Biochemist: The target is CtsR, a transcriptional regulator from Staphylococcus, and the binder is a 78-residue minibinder.

Target sequence: MHNMSDIIEQYIKKLFEDTDEDAVEIQRAHVAQRFDCVPSQLNYVIKTRFTNKHGYEIESKRGGGGYIRITKIENKDETGYINHLLQIIGPSISQQQAYYIIDGLLEKSYITEREAKMINAVIDRETLKMDIVARDIIRANILKRLLPIINYY

Starting design: GMAEPRLLLREFQRILEDNELSEREISALHDYKYNLLMGFYDRNVEYMSDDDERQFEEIMDAFFLLFEEAMAEARRRQ

Computed backbone of the complex, before any changes:
């Protein structure tokens, strides 16, 4: 028998099987009531088992409607190039390493030259005016948020 | 790396075992400990190996089970 977290995970996966759409919306209170579980357990399952690494994207309303939108990510990168880049970036990245990654994306036509210039401007040290440790961490976080978008859209 | 969440789980269990808490008190304790556990997860998830994530999952499974058992016991006392 599976524990409650596994049961909740399988329920959410089945919602995708029951629809032709790539996204589902879940009301936290409805699911918690269905499984007689505390809302925190639902939040935990979604936060840990429905990530980009698992092929999902989560959108939740801040301060609002009590629902979570889960979208299946259709990976356009069948070679795994974007996933490899995500593993390389790690918790921090220097500007030179980041430029190398952006140049590679441009060279492989994952992004346009205009997009590369925009991204480089956002992650540049002149934009991220803070101490070098914090800057490199934030730069890595920015790239980790951009790379799945590049692959998906 | 899992010493902090294991300590939080042990403290949760000890408080539940040593006291006859009401449903309201159990829920408040749960919310408090849950926030501490997820605080640890948020600070560390990027550095966790697959084994670390599995261990954290086991800790959280136990945490939710202890809560359910404590609530059931409190309800029987009513």
């Amino acid at each position: 028998m599976h524990n409650m977290s596994d049961i909740i995970e399988q329920y959410i996966k089945k919602l995708f099987e029951d629809t032709d759409e790539d996204a589902v919306e879940i009301q936290r209170a409805h699911v918690a009531q269905r499984f007689d579980c505390v809302p925190s357990q639902l939040n935990y399952v979604i936060k840990t088992r429905f990530t980009n690494k698992h092929g999902y994207e989560i959108e939740s309303k801040r301060g609002g409607g009590g629902y979570i939108r889960i979208t299946k990510i259709e990976n356009k990168d069948e070679t795994g190039y974007i996933n490899h880049l995500l593993q390389i970036i790690g918790p921090s990245i220097s500007q030179q390493q980041a430029y190398y990654i952006i140049d590679g994306l441009l060279e492989k036509s994952y992004i346009t030259e205009r997009e590369a210039k925009m991204i480089n401007a956002v992650i540049d040290r002149e934009t991220l005016k803070m101490d070098i440790v914090a800057r490199d961490i934030i730069r890595a976080n920015i790239l980790k948020r951009l790379l799945p978008i590049i692959n998906y859209y | 790396g899992m010493a902090e969440p294991r300590l939080l789980l042990r403290e949760f269990q000890r408080i539940l075992e040593d006291n006859e808490l009401s449903e309201r008190e159990i829920s408040a304790l749960h919310d408090y400990k849950y926030n501490l556990l997820m605080g640890f997860y948020d600070r560390n998830v990027e550095y966790m190996s697959d084994d670390d994530e599995r261990q954290f999952e086991e800790i959280m499974d136990a945490f939710f089970l202890l809560f359910e058992e404590a609530m059931a016991e409190a309800r029987r006392r009513q």

How does this design sit on the target?

Structural biologist: The structures and every effect on binding are computed predictions, not measurements. From binder helix 2, His30 and Tyr34 hydrogen-bond to target Ser40, while Met38, Tyr41 and Asp42 cover target Tyr44, Lys47 and Thr48. From helix 3, Phe64 lies against target Val38, Ser40, Gln41 and Tyr44, flanked by the binder's Met60 and Phe67. Binder Glu53, Glu57 and Asp61 reach target Lys53, Arg49 and Asn3, respectively. This design is our first reference.

Biochemist: Binder Met38 rests on target Tyr44 and Lys47, and binder Tyr41 on target Thr48. What does M38W+Y41L do?

Structural biologist: The modelled interaction gets much weaker, and the binder cannot be placed reliably. Tryptophan may be too bulky, or leucine a poor substitute for the ring; the pair doesn't tell us which.

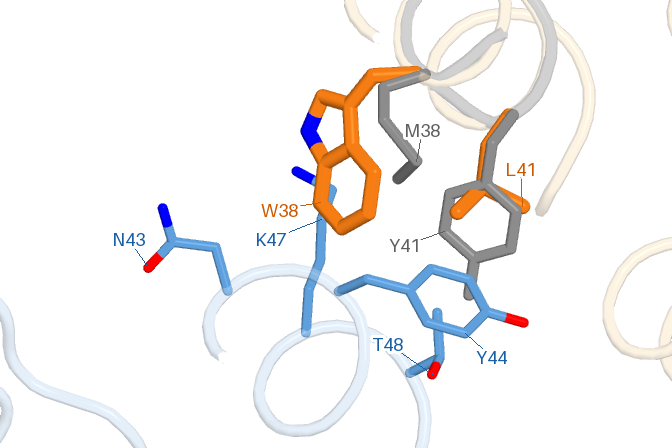
M38W+Y41L laid onto the reference pose near target Tyr44, Lys47 and Thr48, with old side chains gray, new ones orange and target residues blue. Throughout, dashed lines are the polar contacts of just the one model drawn; the text goes by what most predictions agree on, which may be fewer bonds.

Biochemist: And E57D+E68Y? In binder helix 3, Glu57 forms a salt bridge with target Arg49, while Glu68 has no steady partner.

Structural biologist: That is expected to help, and it becomes the reference. The pose shifts, with Asp57 keeping the bridge and hydrogen-bonding to target Tyr44, and binder Tyr68 covering target Asp36, Cys37 and Val38. Binder Asp61 gains hydrogen bonds to target Ser5 and Gln41. The added ring plausibly extends the interface, though either replacement could contribute.

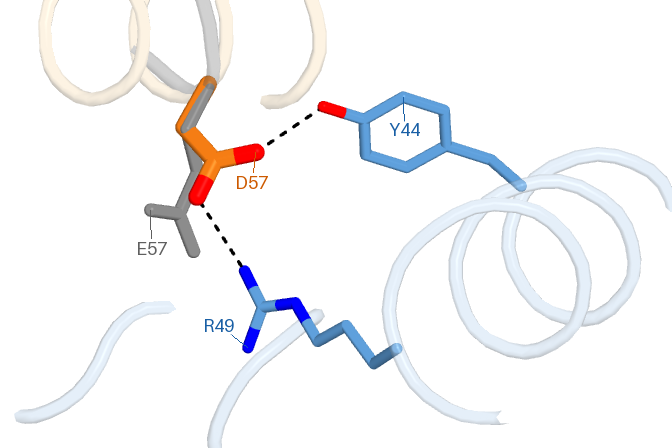
E57D with target Tyr44 and Arg49, the old binder laid onto the new pose.

Biochemist: Binder Phe56 now leans on target Tyr44, and binder Tyr41 still on target Thr48. How does Y41Q+F56W fare?

Structural biologist: It is expected to hurt. The new glutamine only grazes target Tyr44 and Thr48. Binder Trp56 hydrogen-bonds to that tyrosine, but the bridge to target Arg49 disappears, as do the bonds binder Asp61 has just gained. Those losses probably outweigh the new contacts.

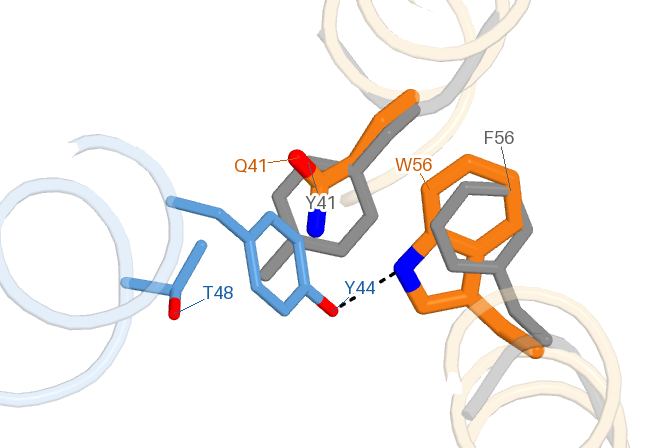
Y41Q+F56W with target Tyr44 and Thr48, the old binder laid onto the new pose.

Biochemist: What about D42Q+F64S? Binder Asp42 pairs with target Lys47, and binder Phe64 sits among target Val38, Ser40, Gln41 and Tyr44.

Structural biologist: The modelled interaction becomes far weaker, with no dependable pose. Serine presumably leaves the ring's space empty, and glutamine lacks the charge for a salt bridge, but their effects aren't separated.

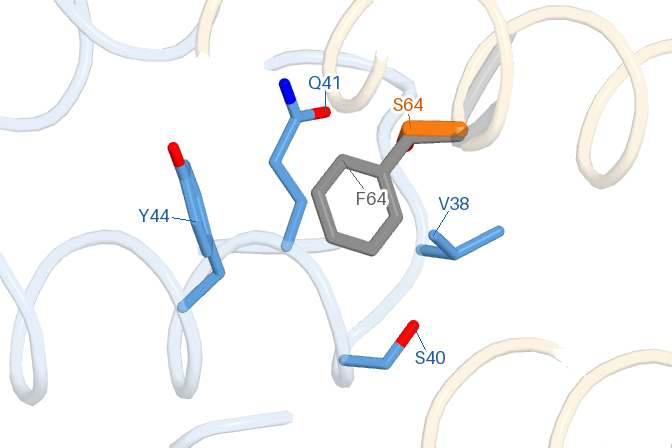
F64S laid onto the reference pose, with target Val38, Ser40, Gln41 and Tyr44.

Biochemist: Binder Met60 touches target Tyr44, and binder Asp61 hydrogen-bonds to target Asn3, Ser5 and Gln41. What happens with M60F+D61Y?

Structural biologist: This variant is expected to hurt badly. No trustworthy arrangement emerges, so I can only infer that adjacent rings crowd the interface or disrupt the polar network around the aspartate.

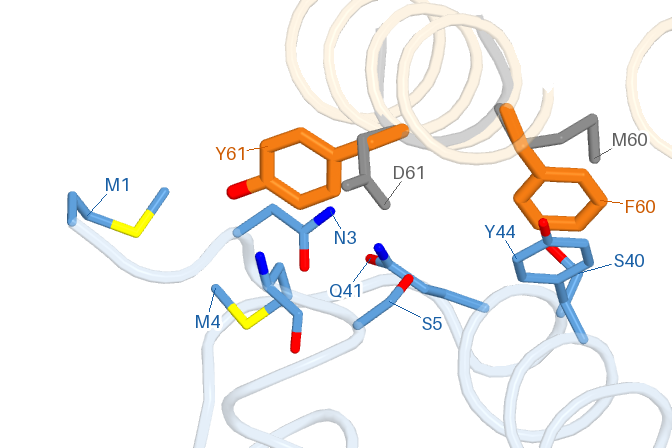
M60F+D61Y laid onto the reference pose, near target Asn3, Ser5, Gln41 and Tyr44.

Biochemist: Take D57E alone. Binder Asp57 currently bonds with target Tyr44 and Arg49.

Structural biologist: The modelled interaction gets stronger, making this the reference. Glu57 keeps the salt bridge, although it approaches the like charge of target Asp6. Binder His30 and Tyr34 regain contacts with target Val38 and Ser40, so the longer side chain may let helix 2 settle better. Only E68Y now differs from the start, which isolates its predicted benefit.

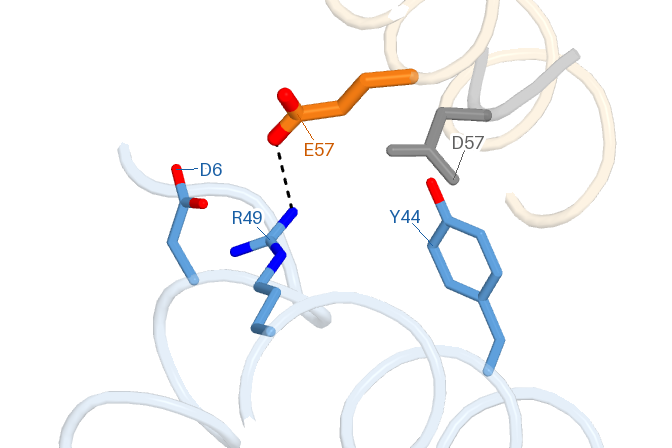
D57E with target Asp6, Tyr44 and Arg49.

Biochemist: Binder His30 touches target Val38 and hydrogen-bonds to Ser40, while binder Phe64 spans the target patch from Val38 to Tyr44. How does H30Y+F64L compare?

Structural biologist: It gives a much weaker modelled interaction. Tyr30 preserves the histidine's contacts, whereas Leu64 reaches only target Gln41. That points toward the loss of the broad phenyl ring, without clearing the other replacement.

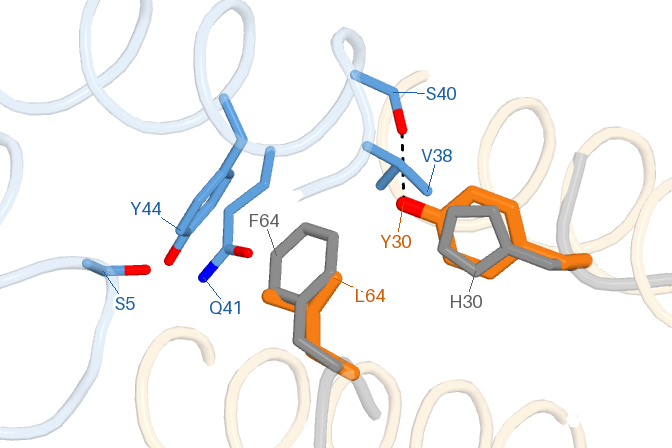
H30Y+F64L with target Val38, Ser40, Gln41 and Tyr44.

Biochemist: Consider Y34F+Y68R. Binder Tyr34 lies on target Ser40 and Tyr44, bonding to the serine's backbone. Binder Tyr68 covers target Cys37 and Val38, and hydrogen-bonds to target Gln41 and the Val38 backbone.

Structural biologist: Together they are expected to hurt a great deal. Phe34 keeps the packing but has no hydroxyl for the backbone bond, and Arg68 merely brushes target Met4 and Asp36. A flexible, charged chain seems a poor stand-in for that ring, though both changes may matter.

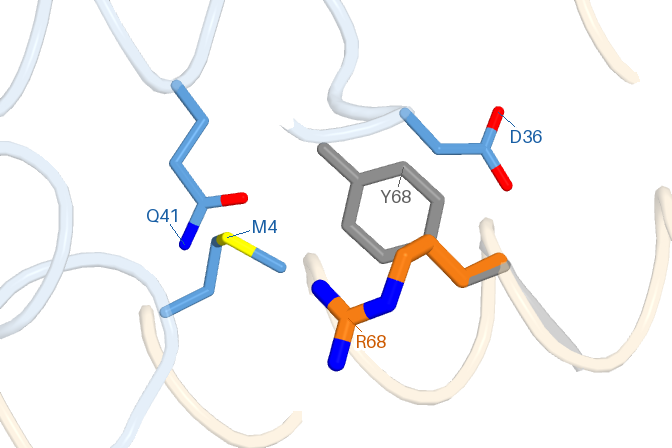
Y68R with target Met4, Asp36 and Gln41, the old binder laid onto the new pose.

Biochemist: And F56I+E57I? Binder Phe56 now hardly meets target Tyr44, while binder Glu57 bridges to target Arg49 near Asp6.

Structural biologist: The modelled interaction weakens sharply. Neither isoleucine holds a lasting contact, the binder shifts, and its Phe64 loses target Val38. Losing the salt bridge is a likely contributor, since a hydrocarbon side chain cannot complement arginine's charge.

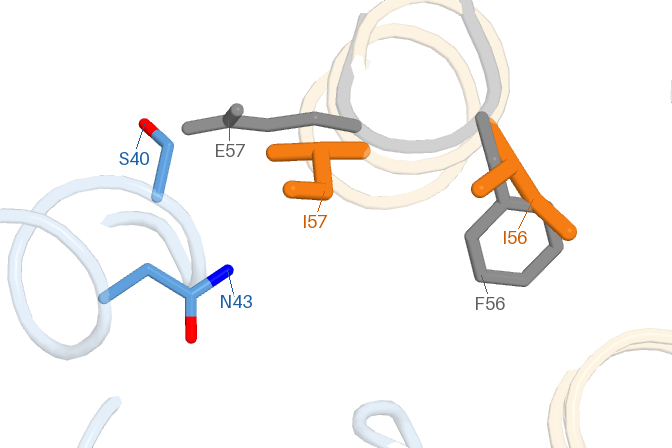
F56I+E57I with target Ser40 and Asn43, the old binder laid onto the new pose.

Biochemist: Binder Asp61 hydrogen-bonds to target Asn3, and binder Tyr68 engages target Cys37, Val38 and Gln41. What comes of D61S+Y68H?

Structural biologist: A far weaker modelled interaction. Ser61 keeps the bond to target Asn3, but His68 turns to target Asp36. The pose moves, and binder Tyr34 loses its backbone bond and its contact with target Tyr44. The histidine may favor a poorer seating, though the lost charge could also count.

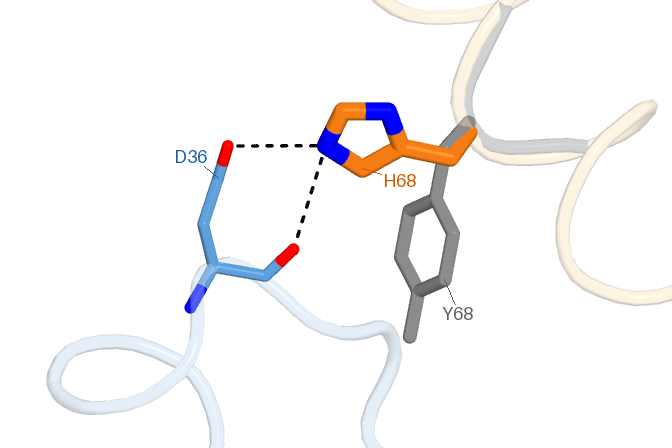
Y68H with target Asp36, the old binder laid onto the new pose.

Biochemist: What about H30I alone, where the binder's histidine meets target Val38 and Ser40?

Structural biologist: That replacement is expected to hurt. Isoleucine still rests against the valine but cannot hydrogen-bond to the serine, suggesting that this position benefits from a polar group.

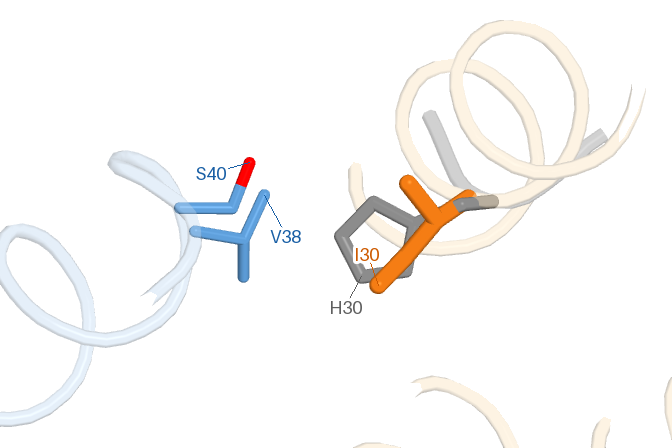
H30I with target Val38 and Ser40.

Biochemist: Binder Glu53 now only skims target Lys53, while binder Phe64 occupies its patch between target Val38 and Tyr44. How does E53W+F64Q do?

Structural biologist: It is expected to hurt severely, and the binder's position becomes uncertain. Polar glutamine probably cannot reproduce the ring's packing, although I can't exclude a cost from the tryptophan.

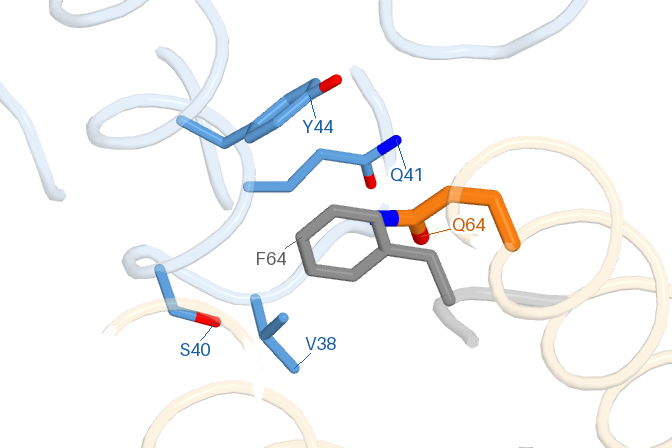
F64Q with target Val38, Ser40, Gln41 and Tyr44.

Biochemist: And F64P by itself, at that same patch?

Structural biologist: The modelled interaction again gets far weaker, with no reliable placement. Here position 64 alone is responsible. Proline both removes the aromatic surface and tends to disrupt a helix, so either effect could explain it.

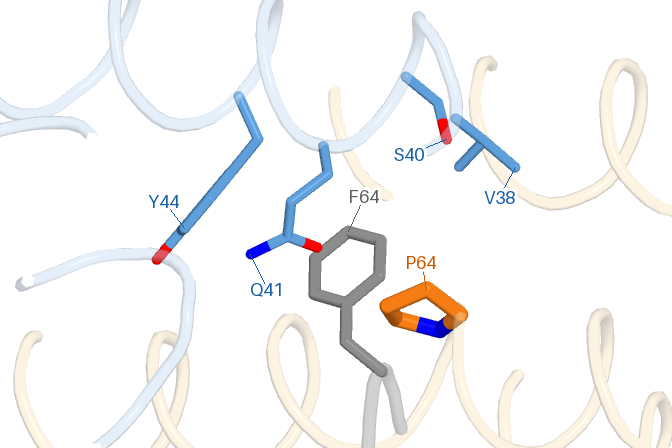
F64P with target Val38, Ser40, Gln41 and Tyr44.

Biochemist: What does E53L+F67H do? Binder Glu53 has that marginal contact with target Lys53, and binder Phe67 lies against target Val38.

Structural biologist: This pair is expected to help, and both replacements enter the reference. Leu53 has no steady target partner, and His67 stays on target Val38, while binder His30 slips off it. The contacts don't explain the gain.

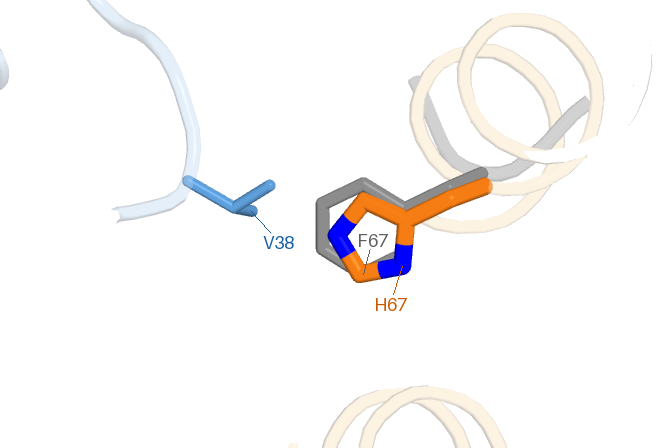
F67H with target Val38.

Biochemist: Binder Tyr68 still covers target Cys37 and Val38, bonding to the latter's backbone and to target Gln41. What about Y68F?

Structural biologist: The modelled interaction gets weaker. Phe68 loses the packing as well as the hydrogen bonds, and just grazes target Asp36. Since only the hydroxyl is removed, it probably holds the ring in place.

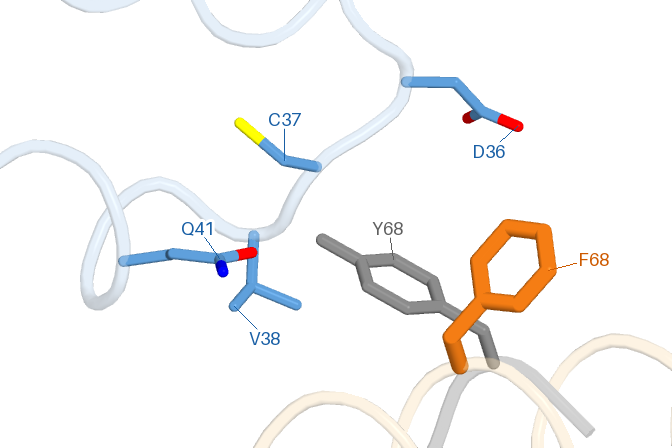
Y68F with target Asp36, Cys37, Val38 and Gln41.

Biochemist: How about D42S+F64L, changing the binder's partner for target Lys47 and its ring between target Val38 and Tyr44?

Structural biologist: That is expected to hurt greatly, leaving no credible pose to inspect. It fits the idea that leucine covers too little of the patch, perhaps compounded by the missing salt bridge.

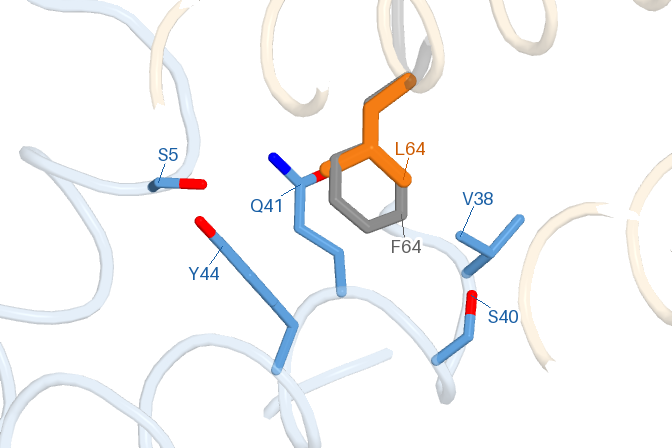
F64L laid onto the reference pose, with target Val38, Ser40, Gln41 and Tyr44.

Biochemist: Binder Tyr34 and Tyr68 bond to the target backbone at Ser40 and Val38, respectively. What follows from Y34F+Y68H?

Structural biologist: A weaker modelled interaction. Phe34 retains its packing without the hydrogen bond, and His68 again goes to target Asp36 as the pose shifts. That alternative contact apparently doesn't make up for what the tyrosines provide.

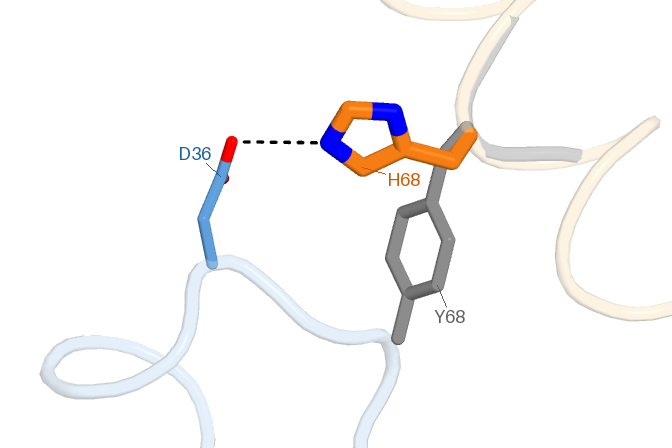
Y68H beside target Asp36, the old binder laid onto the new pose.

Biochemist: And M38I+D42N? Binder Met38 lies on target Tyr44 and Lys47, and binder Asp42 forms a salt bridge with that lysine.

Structural biologist: The modelled interaction is about unchanged, so the reference stays. Ile38 covers the same residues and Asn42 hydrogen-bonds to the lysine. Elsewhere, binder Phe56 gains contact with target Tyr44, while binder Tyr34 loses its backbone bond. Similar packing and a neutral polar partner seem adequate here, at least together.

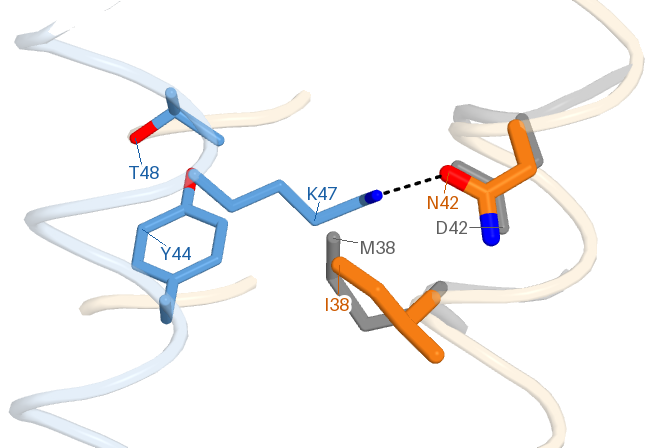
M38I+D42N with target Tyr44, Lys47 and Thr48.

Biochemist: Which design ranks highest overall?

Structural biologist: The one carrying E53L+F67H+E68Y relative to the start. Its modelled interaction is far stronger than the starting design's, and its interface is predicted with confidence.

Its sequence: GMAEPRLLLREFQRILEDNELSEREISALHDYKYNLLMGFYDRNVEYMSDDDLRQFEEIMDAFFLLHYEAMAEARRRQ

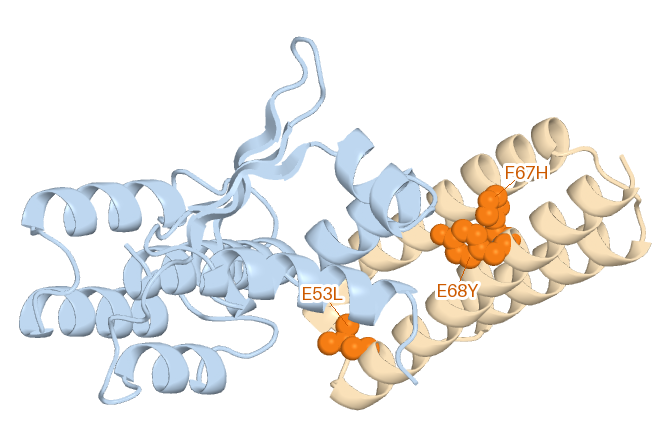
The whole final complex, with the target pale blue, the binder pale orange and side chains that differ from the start as orange spheres.

Biochemist: So what does this target want from a binder?

Structural biologist: The predictions favor phenylalanine at binder position 64, spread over target Val38, Ser40, Gln41 and Tyr44. Every variant that replaces it fares far worse, although only proline appears alone. They also favor tyrosine at binder position 68, whose ring and hydroxyl together engage target Cys37, Val38 and Gln41. At binder position 57 they prefer an acid facing target Arg49, with glutamate ahead of aspartate.

On helix 2, they favor hydrogen-bonding side chains toward target Ser40: His30 and, less certainly, Tyr34. Binder positions 38 and 42 seem more tolerant, given a moderately sized hydrophobic residue and a polar partner for target Lys47. Binder Leu53 and His67 are supported only as a pair.

The changes to avoid are those that remove the aromatic ring at binder position 64, the hydroxyl at 68 or the hydrogen bond at 30. Paired replacements also argue against a hydrophobic residue at 57, bulky rings at 60 and 61 together, and giving up the binder's Tyr41.